# Fitting a nanobody to the charged and nonpolar surface of riboflavin kinase

A site that mixes nonpolar side chains, exposed backbone and charges of both signs poses an awkward problem: a binder must cover the greasy parts without stranding polar groups away from water. Riboflavin kinase from Rikenellaceae presented such a site to a nanobody. All structures and binding outcomes described here were computed predictions, and none was measured in an experiment.

Target sequence: MVVEGTVTEGRRLGRELGFPTANIPVPDDFPAEDGVYEAWAETDDGARYRAMSNLGRNPSVGTTERRLETHLFGFDGTLYGRVLRVELGCRIRGERVFASLGELRAQIERDKRTILNLR

Starting nanobody: QVQLQESGGGLVQPGSSLRLSCAASGFTFSKFDMAWVRQAPGKGPEWVSSINSDGSDTRYATSVKGRFSISRDNPSKTLYLQMNSLRPEDSAVYYCARVRYREFRSRVDYRGQGTQVTVSS

Computed backbone of the complex, before any changes:
């Protein structure tokens, strides 16, 4: 499954966690379950990166906004305003609500290890 | 049921101190990061301070740093905000909030009535 779009600015929380994200809007009816995915991201200059994506929904102003939030492993730079093509692989887990930043960071680190070990 | 009950506000003169309290129930208080948020008339909500679940990491908005002190007592399920050297611009309704994180995002979740702080000469 592939999602392509123009990257919007990532959230401050991702940068604080050490996992900055490239965010792309997703149609509400996109045929995949929400959750955390293994992914591959291709930038508009043709470079390809192993990645981790979260497919999720965020209520706003009485509507639901679905987004794919992708962290590219090893990428250093900015993708804001560029086109990104993301190919989703395995869904590794469902979304969770975390009580502390430490718990969230620990889970994201585990997710990265899981994805890298899928090879 | 998650409940947060704020208290300790009042009408004070500039330079005064107040201590706000928030009694929490309906969730495992000691597992959650907590925050104070304030809202003045005609303005959007403003984050004031946060504290992690075991109390070891505190953070403050620039406008209150050095004057306000956040703390928590996990056995009594209580969050505090010590406010010193109060200024008229600190006047607002103050809300106790539970912080919730999802992948790559966070939100503050406040449910109480708040407590009014008014600082005027």
């Amino acid at each position: 499954m592939v999602v392509e779009g123009t990257v919007t600015e990532g959230r401050r929380l991702g940068r604080e966690l050490g996992f900055p994200t490239a965010n792309i809007p997703v149609p509400d009816d996109f045929p995949a379950e929400d959750g955390v995915y293994e992914a591959w991201a291709e930038t508009d200059d043709g470079a390809r990166y192993r990645a981790m994506s979260n497919l999720g929904r965020n209520p706003s102003v009485g509507t639901t906004e679905r987004r794919l939030e992708t962290h590219l492993f090893g990428f250093d730079g900015t993708l804001y305003g560029r086109v990104l093509r993301v190919e989703l692989g395995c869904r590794i887990r469902g979304e969770r609500v975390f009580a502390s930043l430490g718990e969230l960071r620990a889970q994201i680190e585990r997710d990265k290890r899981t994805i890298l070990n899928l090879r | 049921q998650v409940q947060l009950q704020e208290s300790g506000g009042g009408l004070v003169q500039p330079g005064s101190s107040l201590r706000l309290s928030c009694a929490a129930s309906g969730f495992t208080f000691s597992k959650f990061d907590m925050a104070w948020v304030r809202q003045a008339p005609g303005k959007g909500p403003e984050w004031v301070s946060s504290i992690n679940s075991d109390g070891s990491d505190t953070r403050y908005a620039t406008s209150v740093k050095g004057r306000f002190s956040i703390s928590r007592d996990n056995p009594s399920k209580t969050l505090y905000l010590q406010m010193n050297s109060l200024r008229p611009e600190d006047s607002a309704v103050y809300y106790c909030a539970r912080v919730r994180y999802r992948e790559f995002r966070s939100r503050v979740d406040y449910r109480g009535q708040g407590t009014q702080v008014t600082v005027s000469s």

Residues are numbered sequentially along each chain, without an antibody numbering scheme. Each round made replacements in the parent sequence, meaning the best design up to that point.

## CDR3 and its neighbouring loops

Round 1 changed the binder's arginine 105 to aspartate. This CDR3 arginine had formed a salt bridge with target Glu69 while lying near the like charge of target Arg11. With this replacement, the binder ended up with about the same predicted binding as before.

Asp105 packed against target Arg11 and formed a salt bridge with it. With both signs of charge nearby, one pairing probably just substituted for another. The parent sequence was kept.

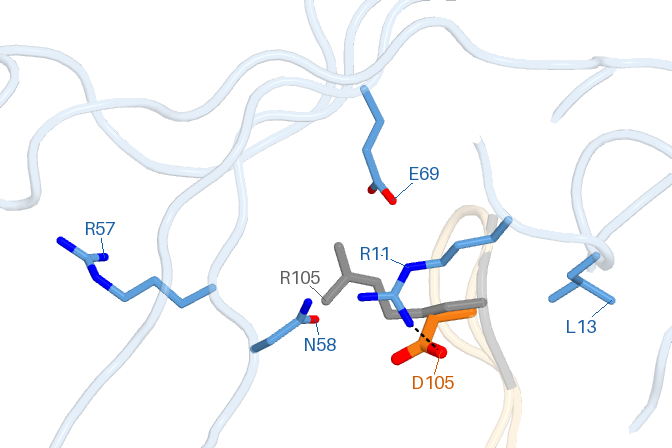
Arginine 105 to aspartate, with the old side chain gray, the new one orange, and target residues including Arg11 and Glu69 blue. Dashes in these pictures mark polar contacts in a single prediction; the discussion ignores those that don't recur across predictions.

Round 2 combined lysine 31 to tyrosine, arginine 100 to phenylalanine and tyrosine 101 to serine. In CDR1, Lys31 had grazed target Ala99 and Ser100. In CDR3, Arg100 had rested on target Val97, while Tyr101 lay against target Leu13, Phe98, Ala99, Ser100, Leu101 and Leu104 and shared a backbone hydrogen bond with that phenylalanine. The prediction marked this variant as binding far worse.

It could not be placed reliably on the target and was dropped. Losing the broad tyrosine ring was a plausible cause, although no replacement was isolated.

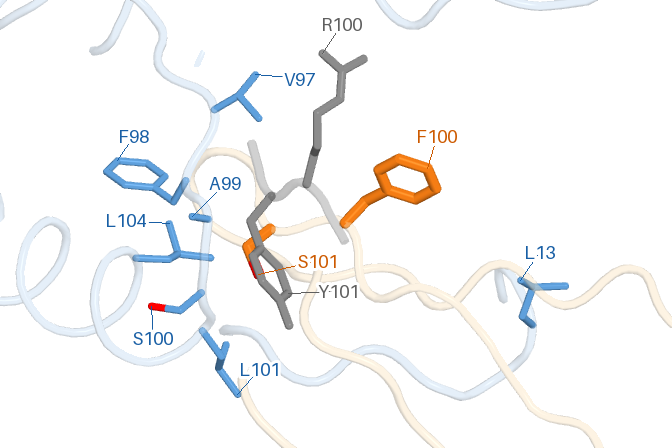
Tyrosine 101 to serine and arginine 100 to phenylalanine, with target Leu13, Val97, Phe98 and nearby residues.

Round 3 changed serine 106 to leucine, at a CDR3 position that had only brushed target Leu13. The variant seemed, in the model, to bind about as strongly as the parent sequence.

Leucine made the same glancing contact, so its extra nonpolar surface apparently found little to cover. Serine stayed.

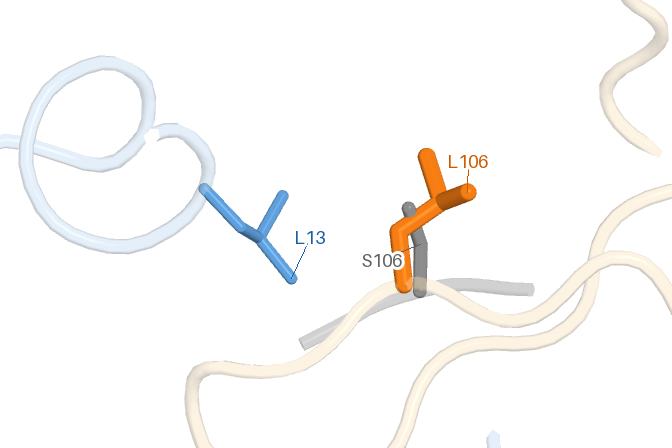
Serine 106 to leucine beside target Leu13.

Round 4 brought together lysine 31 to tryptophan, tyrosine 101 to methionine and phenylalanine 104 to tryptophan. Lys31 had been peripheral, Tyr101 had spanned target Leu13 and the segment around target Phe98, and Phe104 had contacted target Thr21, Asn54, Glu69 and Ile108. The computed binding outlook was strongly negative.

No dependable arrangement emerged, and the set was discarded. Methionine lacks a flat ring and tryptophan needs more room than phenylalanine, so either CDR3 change could have spoiled the fit.

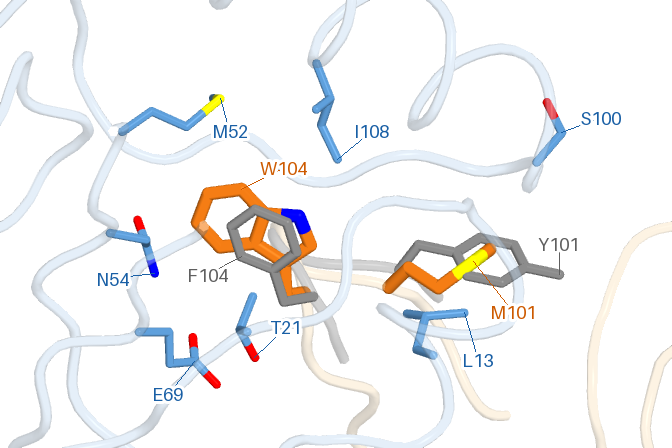
Phenylalanine 104 to tryptophan and tyrosine 101 to methionine, with target residues including Leu13, Thr21, Asn54 and Ile108.

Round 5 changed only tyrosine 101 to histidine, altering the ring that lay among the target's Phe98 and nearby leucines. Once histidine was in the sequence, predicted affinity was lower.

The binder's placement was too uncertain to read new contacts. Histidine is smaller and more polar, which suggested that this largely nonpolar patch needed more than just an aromatic ring. Tyrosine was retained.

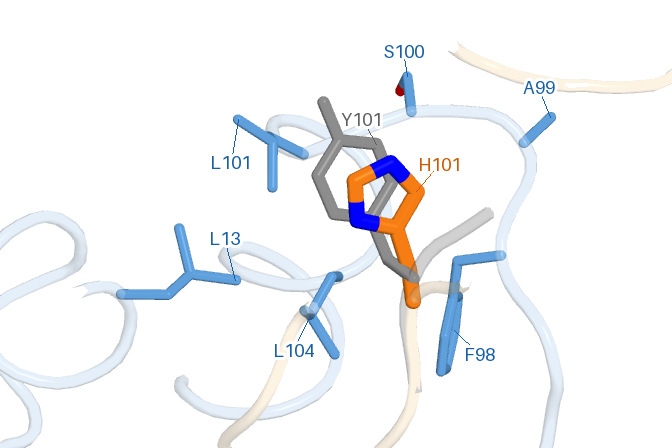
Tyrosine 101 to histidine among target Leu13, Phe98, Ala99, Ser100, Leu101 and Leu104.

Round 6 changed aspartate 33 to alanine in CDR1. Asp33 had touched target Ser100, paired its backbone with that of target Ala99, and hydrogen-bonded to the backbone of target Leu101. Computed affinity following the replacement turned out lower.

The model gave no trustworthy complex, and aspartate stayed. A carboxylate can accept a hydrogen bond from an exposed backbone amide near the start of a helix, and alanine's inability to do so may explain the loss.

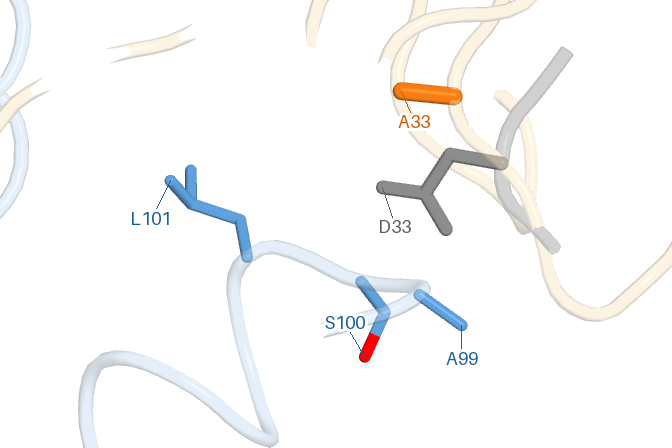
Aspartate 33 to alanine beside target Ala99, Ser100 and Leu101.

Round 7 combined arginine 59 to tryptophan, glutamate 103 to isoleucine and arginine 105 to proline. The old residues had formed salt bridges with target Glu16, Arg93 and Glu69, respectively, the first from CDR2 and the others from CDR3. As for this combination, the binder ended up with far worse predicted binding.

Its position on the target was unresolved, and it was set aside. Removing charge pairs and constraining the loop with proline could both have contributed.

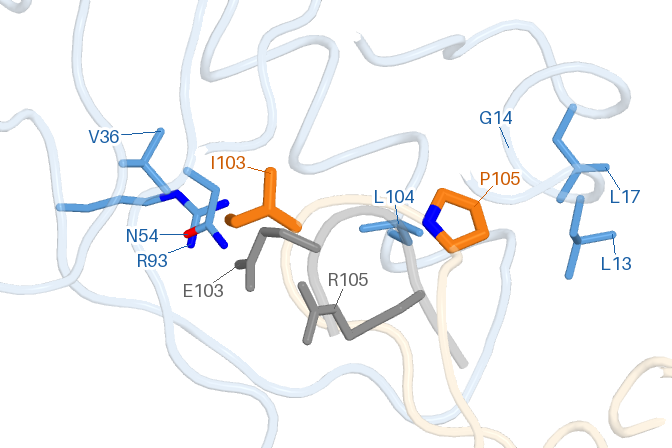
Glutamate 103 to isoleucine and arginine 105 to proline, with target residues including Leu13, Val36, Asn54 and Arg93.

Round 8 changed arginine 100 to glycine, phenylalanine 104 to leucine and arginine 105 to phenylalanine. Arg100 had contacted target Val97, Phe104 had reached target Thr21 and Ile108 among others, and Arg105 had paired with target Glu69. The computed verdict was much weaker binding.

Without a reliable structure, the loss could not be traced to added flexibility, altered packing or the missing charge. None of the replacements was kept.

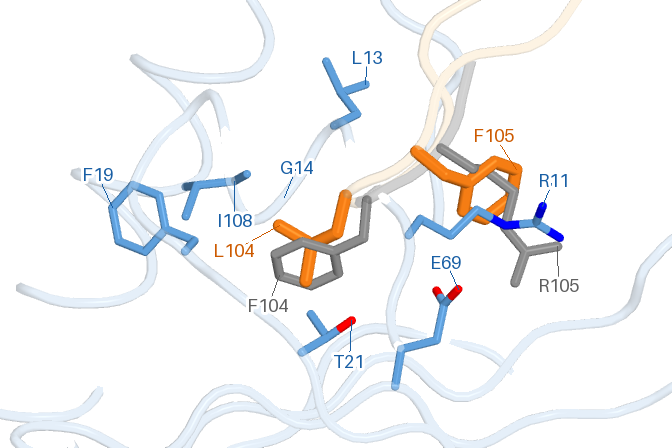
Phenylalanine 104 to leucine and arginine 105 to phenylalanine, with target residues including Arg11, Thr21, Glu69 and Ile108.

## Along the target loop from Arg93 to Ser100

Round 9 changed the binder's arginine 100 to isoleucine, where the arginine had leaned on target Val97. It seemed from the prediction that this variant bound more strongly than the parent sequence.

Ile100 packed on the same valine, so the contacts alone did not explain the gain. A branched hydrocarbon probably suited that nonpolar neighbour better than a long, charged side chain. This variant became the parent sequence.

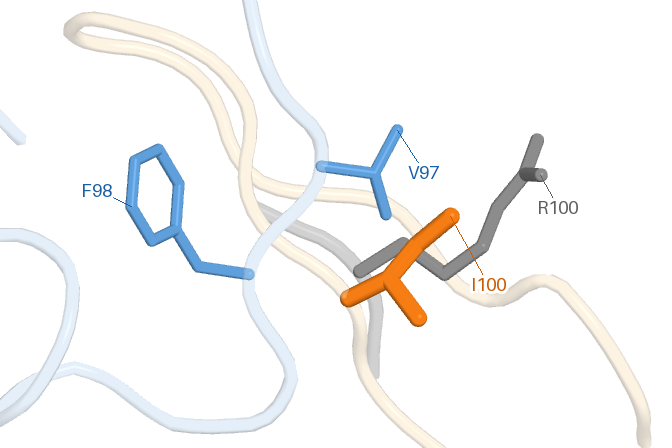
Arginine 100 to isoleucine beside target Val97 and Phe98.

Round 10 combined phenylalanine 32 to asparagine, glutamate 103 to aspartate and arginine 105 to aspartate. Phe32 in CDR1 had rested on target Ala99, and Glu103 had packed against target Val36, Asn54, Arg93 and Glu95. Arg105 had bonded to target Glu69 and the backbone of target Arg57. The predicted binding outlook was negative.

Asn32 still touched target Ala99, and Asp105 formed salt bridges with target Arg11 and Arg67. Asp103 kept its bridge to target Arg93 but packed less widely and lay near the like charges of target Glu95 and Asp111. Binder Ile100 also lost its contact with target Val97. Poorer packing may have outweighed the new charge pairs, and the set was dropped.

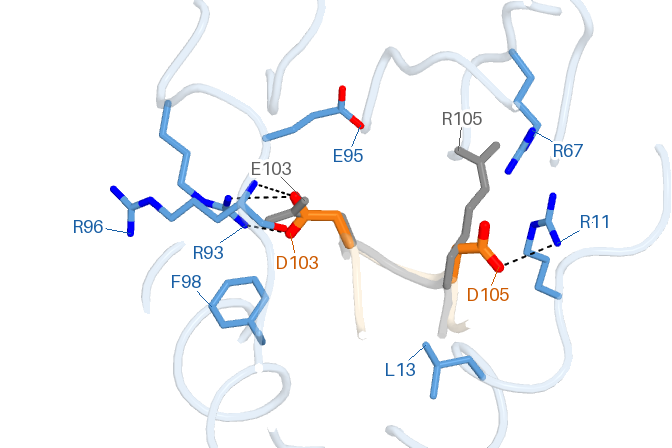
Glutamate 103 to aspartate and arginine 105 to aspartate, with target residues including Arg11, Arg67, Arg93 and Glu95.

Round 11 changed isoleucine 100 to lysine at the contact with target Val97. Once lysine was in place, expected affinity was far lower.

Lysine still touched the valine, so no lost contact accounted for the drop. Both lysine and arginine had now fared worse than isoleucine, consistent with a cost for holding a flexible, positive side chain here. Isoleucine remained.

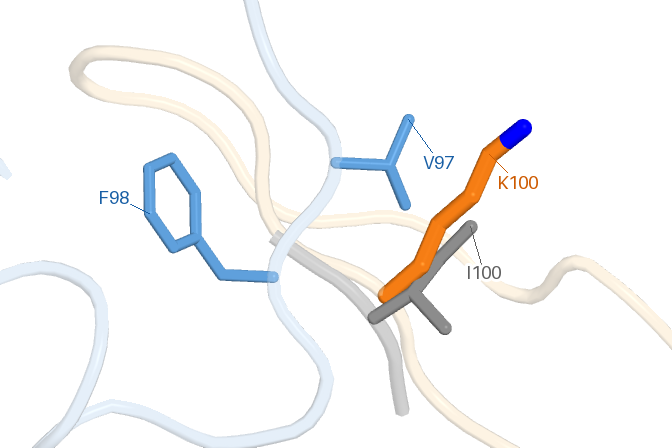
Isoleucine 100 to lysine beside target Val97 and Phe98.

Round 12 changed glutamate 103 to aspartate alone. Besides its packing, which reached the target strand residues Val36 and Asn54, Glu103 had made a salt bridge with target Arg93 and a hydrogen bond to the backbone of target Arg96. Modelled affinity after this replacement turned out lower.

Aspartate preserved those polar bonds and stayed near target Glu95, but lost the packing. Being one methylene shorter, it probably supplied the charge without filling the space. Glutamate was kept.

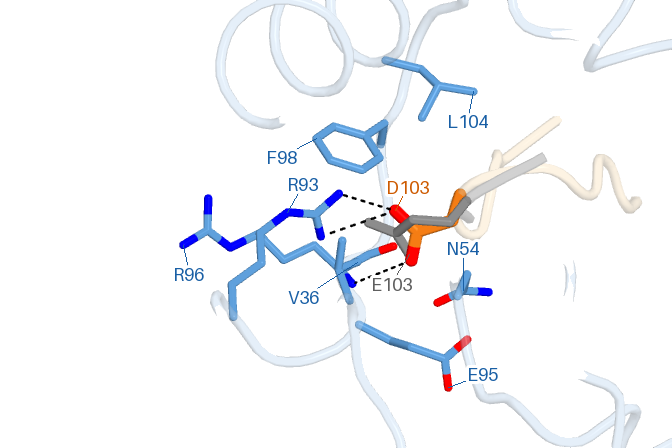
Glutamate 103 to aspartate, with target residues including Val36, Asn54, Arg93 and Arg96.

Round 13 joined phenylalanine 32 to valine, aspartate 33 to serine and arginine 102 to histidine. The CDR1 pair had held the target stretch from Ala99 to Leu101, while Arg102 in CDR3 had formed a salt bridge with target Glu95 and lain against target Val97. With these replacements, the binder ended up binding worse in the prediction.

Val32 only skimmed target Ala99, Ser33 made no consistent contact, and His102 touched target Glu95 and Val97 without the salt bridge. Binder Glu103 also lost packing, although binder Arg107 gained a contact with target Pro59. The cost was plausibly shared between both loops, and the parent sequence stood.

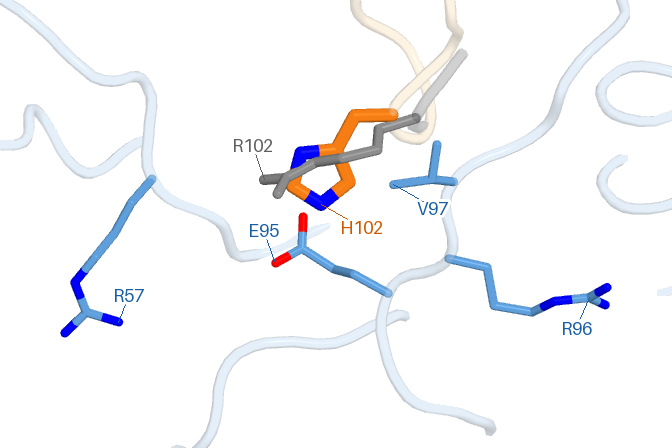
Arginine 102 to histidine among target Arg57, Glu95, Arg96 and Val97.

## The middle of CDR3, near target Asn54 and Ile108

Round 14 changed glutamate 103 to glycine, removing the side chain that had paired with target Arg93 but also sat close to the negative target Glu95. The prediction marked this variant as the better binder.

Gly103 made only faint contact with target Asn54, Glu69, Glu95, Arg96 and Leu104, which did not readily explain a gain. Relief of charge repulsion, or backbone freedom that let neighbouring binder Phe104 settle, may have helped in this particular loop. Glycine was carried forward.

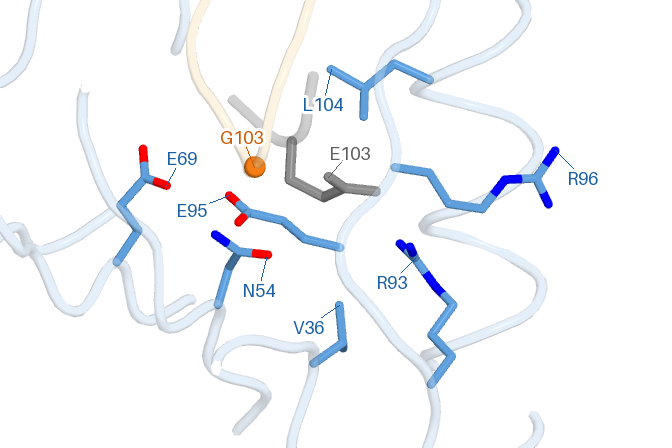
Glutamate 103 to glycine, with target residues including Asn54, Arg93, Glu95 and Arg96.

Round 15 combined glycine 103 to glutamate, phenylalanine 104 to leucine and serine 106 to proline. Gly103 had made little contact, and Ser106 had rested on target Leu13. Phe104 had packed against target Thr21, Met52, Asn54, Glu69 and Ile108, with its backbone hydrogen-bonded to that glutamate. The variant appeared, by computation, to bind more strongly than the parent sequence.

Glu103 regained its bonds to target Arg93 and the Arg96 backbone, now with a backbone-to-backbone hydrogen bond as well. Binder Leu104 sat against target Gly14 and Ile108, and Pro106 grazed target Leu13. Binder Arg105 gained a salt bridge with target Glu95, while binder Arg59 lost packing on target Glu16. A smaller side chain and a stiffer loop may together have positioned the polar groups better, but no single replacement could take the credit. All three entered the parent sequence.

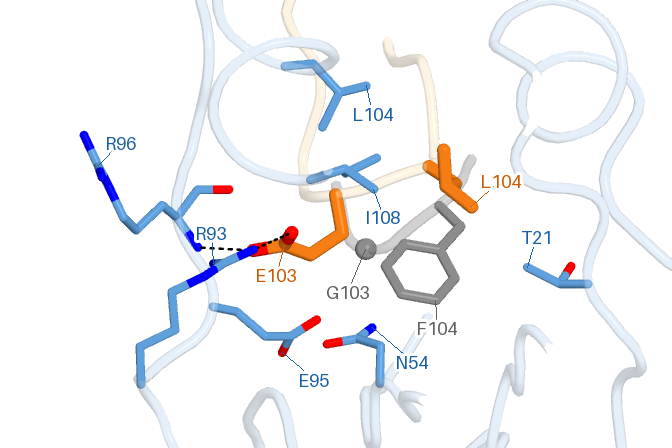
Phenylalanine 104 to leucine and glycine 103 to glutamate, with target residues including Asn54, Arg93, Arg96 and Ile108.

Round 16 changed the binder's leucine 104 to glycine, where leucine had contacted the target helix residues Gly14 and Ile108. The modelled binding outlook was sharply negative.

Gly104 scarcely reached target Arg11, Leu13 and Leu104, and binder Arg105 lost its bridge to target Glu95. Removing the side chain probably left a gap and loosened the loop. Leucine stayed.

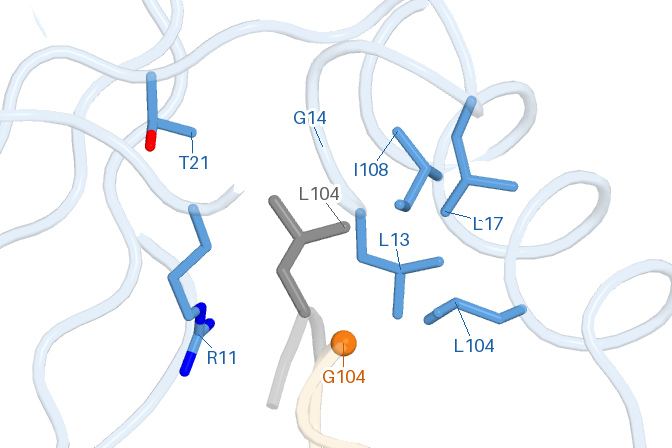
Leucine 104 to glycine, with target residues including Leu13, Gly14, Leu104 and Ile108.

Round 17 changed glutamate 103 to alanine. The glutamate had packed on target Asn54 and Glu95 and bonded to target Arg93 and Arg96. Once alanine was in the sequence, predicted affinity was far lower.

Ala103 kept only the contact with target Asn54. Binder Leu104 shifted from target Gly14 toward Thr21 and Met52, binder Trp47 touched target Leu13 in place of binder Tyr101, and binder Arg105 lost its bridge to target Glu95. Glutamate thus appeared to hold this version of the loop in position. Glycine's earlier success had come with different neighbours and a backbone freedom that alanine lacks. The replacement was not kept.

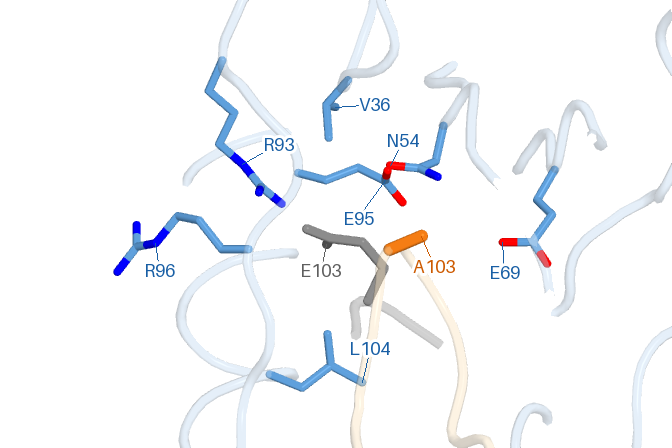
Glutamate 103 to alanine, with target residues including Asn54, Arg93, Glu95 and Arg96.

## The interface as a whole

The best design came from round 15 and was predicted to bind far better than the start, with a confidently modelled interface. Its net changes were arginine 100 to isoleucine, phenylalanine 104 to leucine and serine 106 to proline.

Final nanobody: QVQLQESGGGLVQPGSSLRLSCAASGFTFSKFDMAWVRQAPGKGPEWVSSINSDGSDTRYATSVKGRFSISRDNPSKTLYLQMNSLRPEDSAVYYCARVIYRELRPRVDYRGQGTQVTVSS

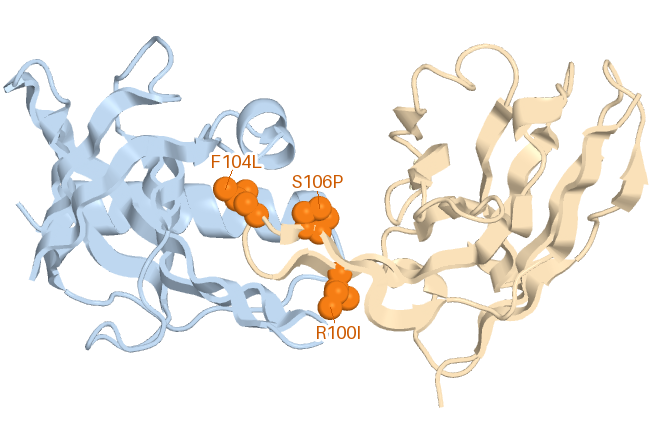
The final complex, with the target pale blue, the binder pale orange and the side chains that differ from the start as orange spheres.

The predictions favored a binder whose CDR3 covered the target's nonpolar patches: isoleucine at 100 against target Val97, tyrosine at 101 across target Phe98 and the nearby leucines, and a hydrophobic side chain at 104 against target Ile108. Around these, they favored binder Asp33 for bonding to the target backbone and, alongside binder Leu104 and Pro106, glutamate at 103 to reach target Arg93 and Arg96. Binder Arg59 and Arg105 supplied further salt bridges, although aspartate at 105 was tolerated when tried alone, as was leucine at 106.

The binder changes that the predictions argued against were positive charge at 100, a smaller residue at 101, loss of the carboxylate at 33, aspartate or alanine at 103, and glycine at 104. They also suggested choosing positions 103, 104 and 106 together, since the value of a side chain at 103 appeared to depend on the loop around it.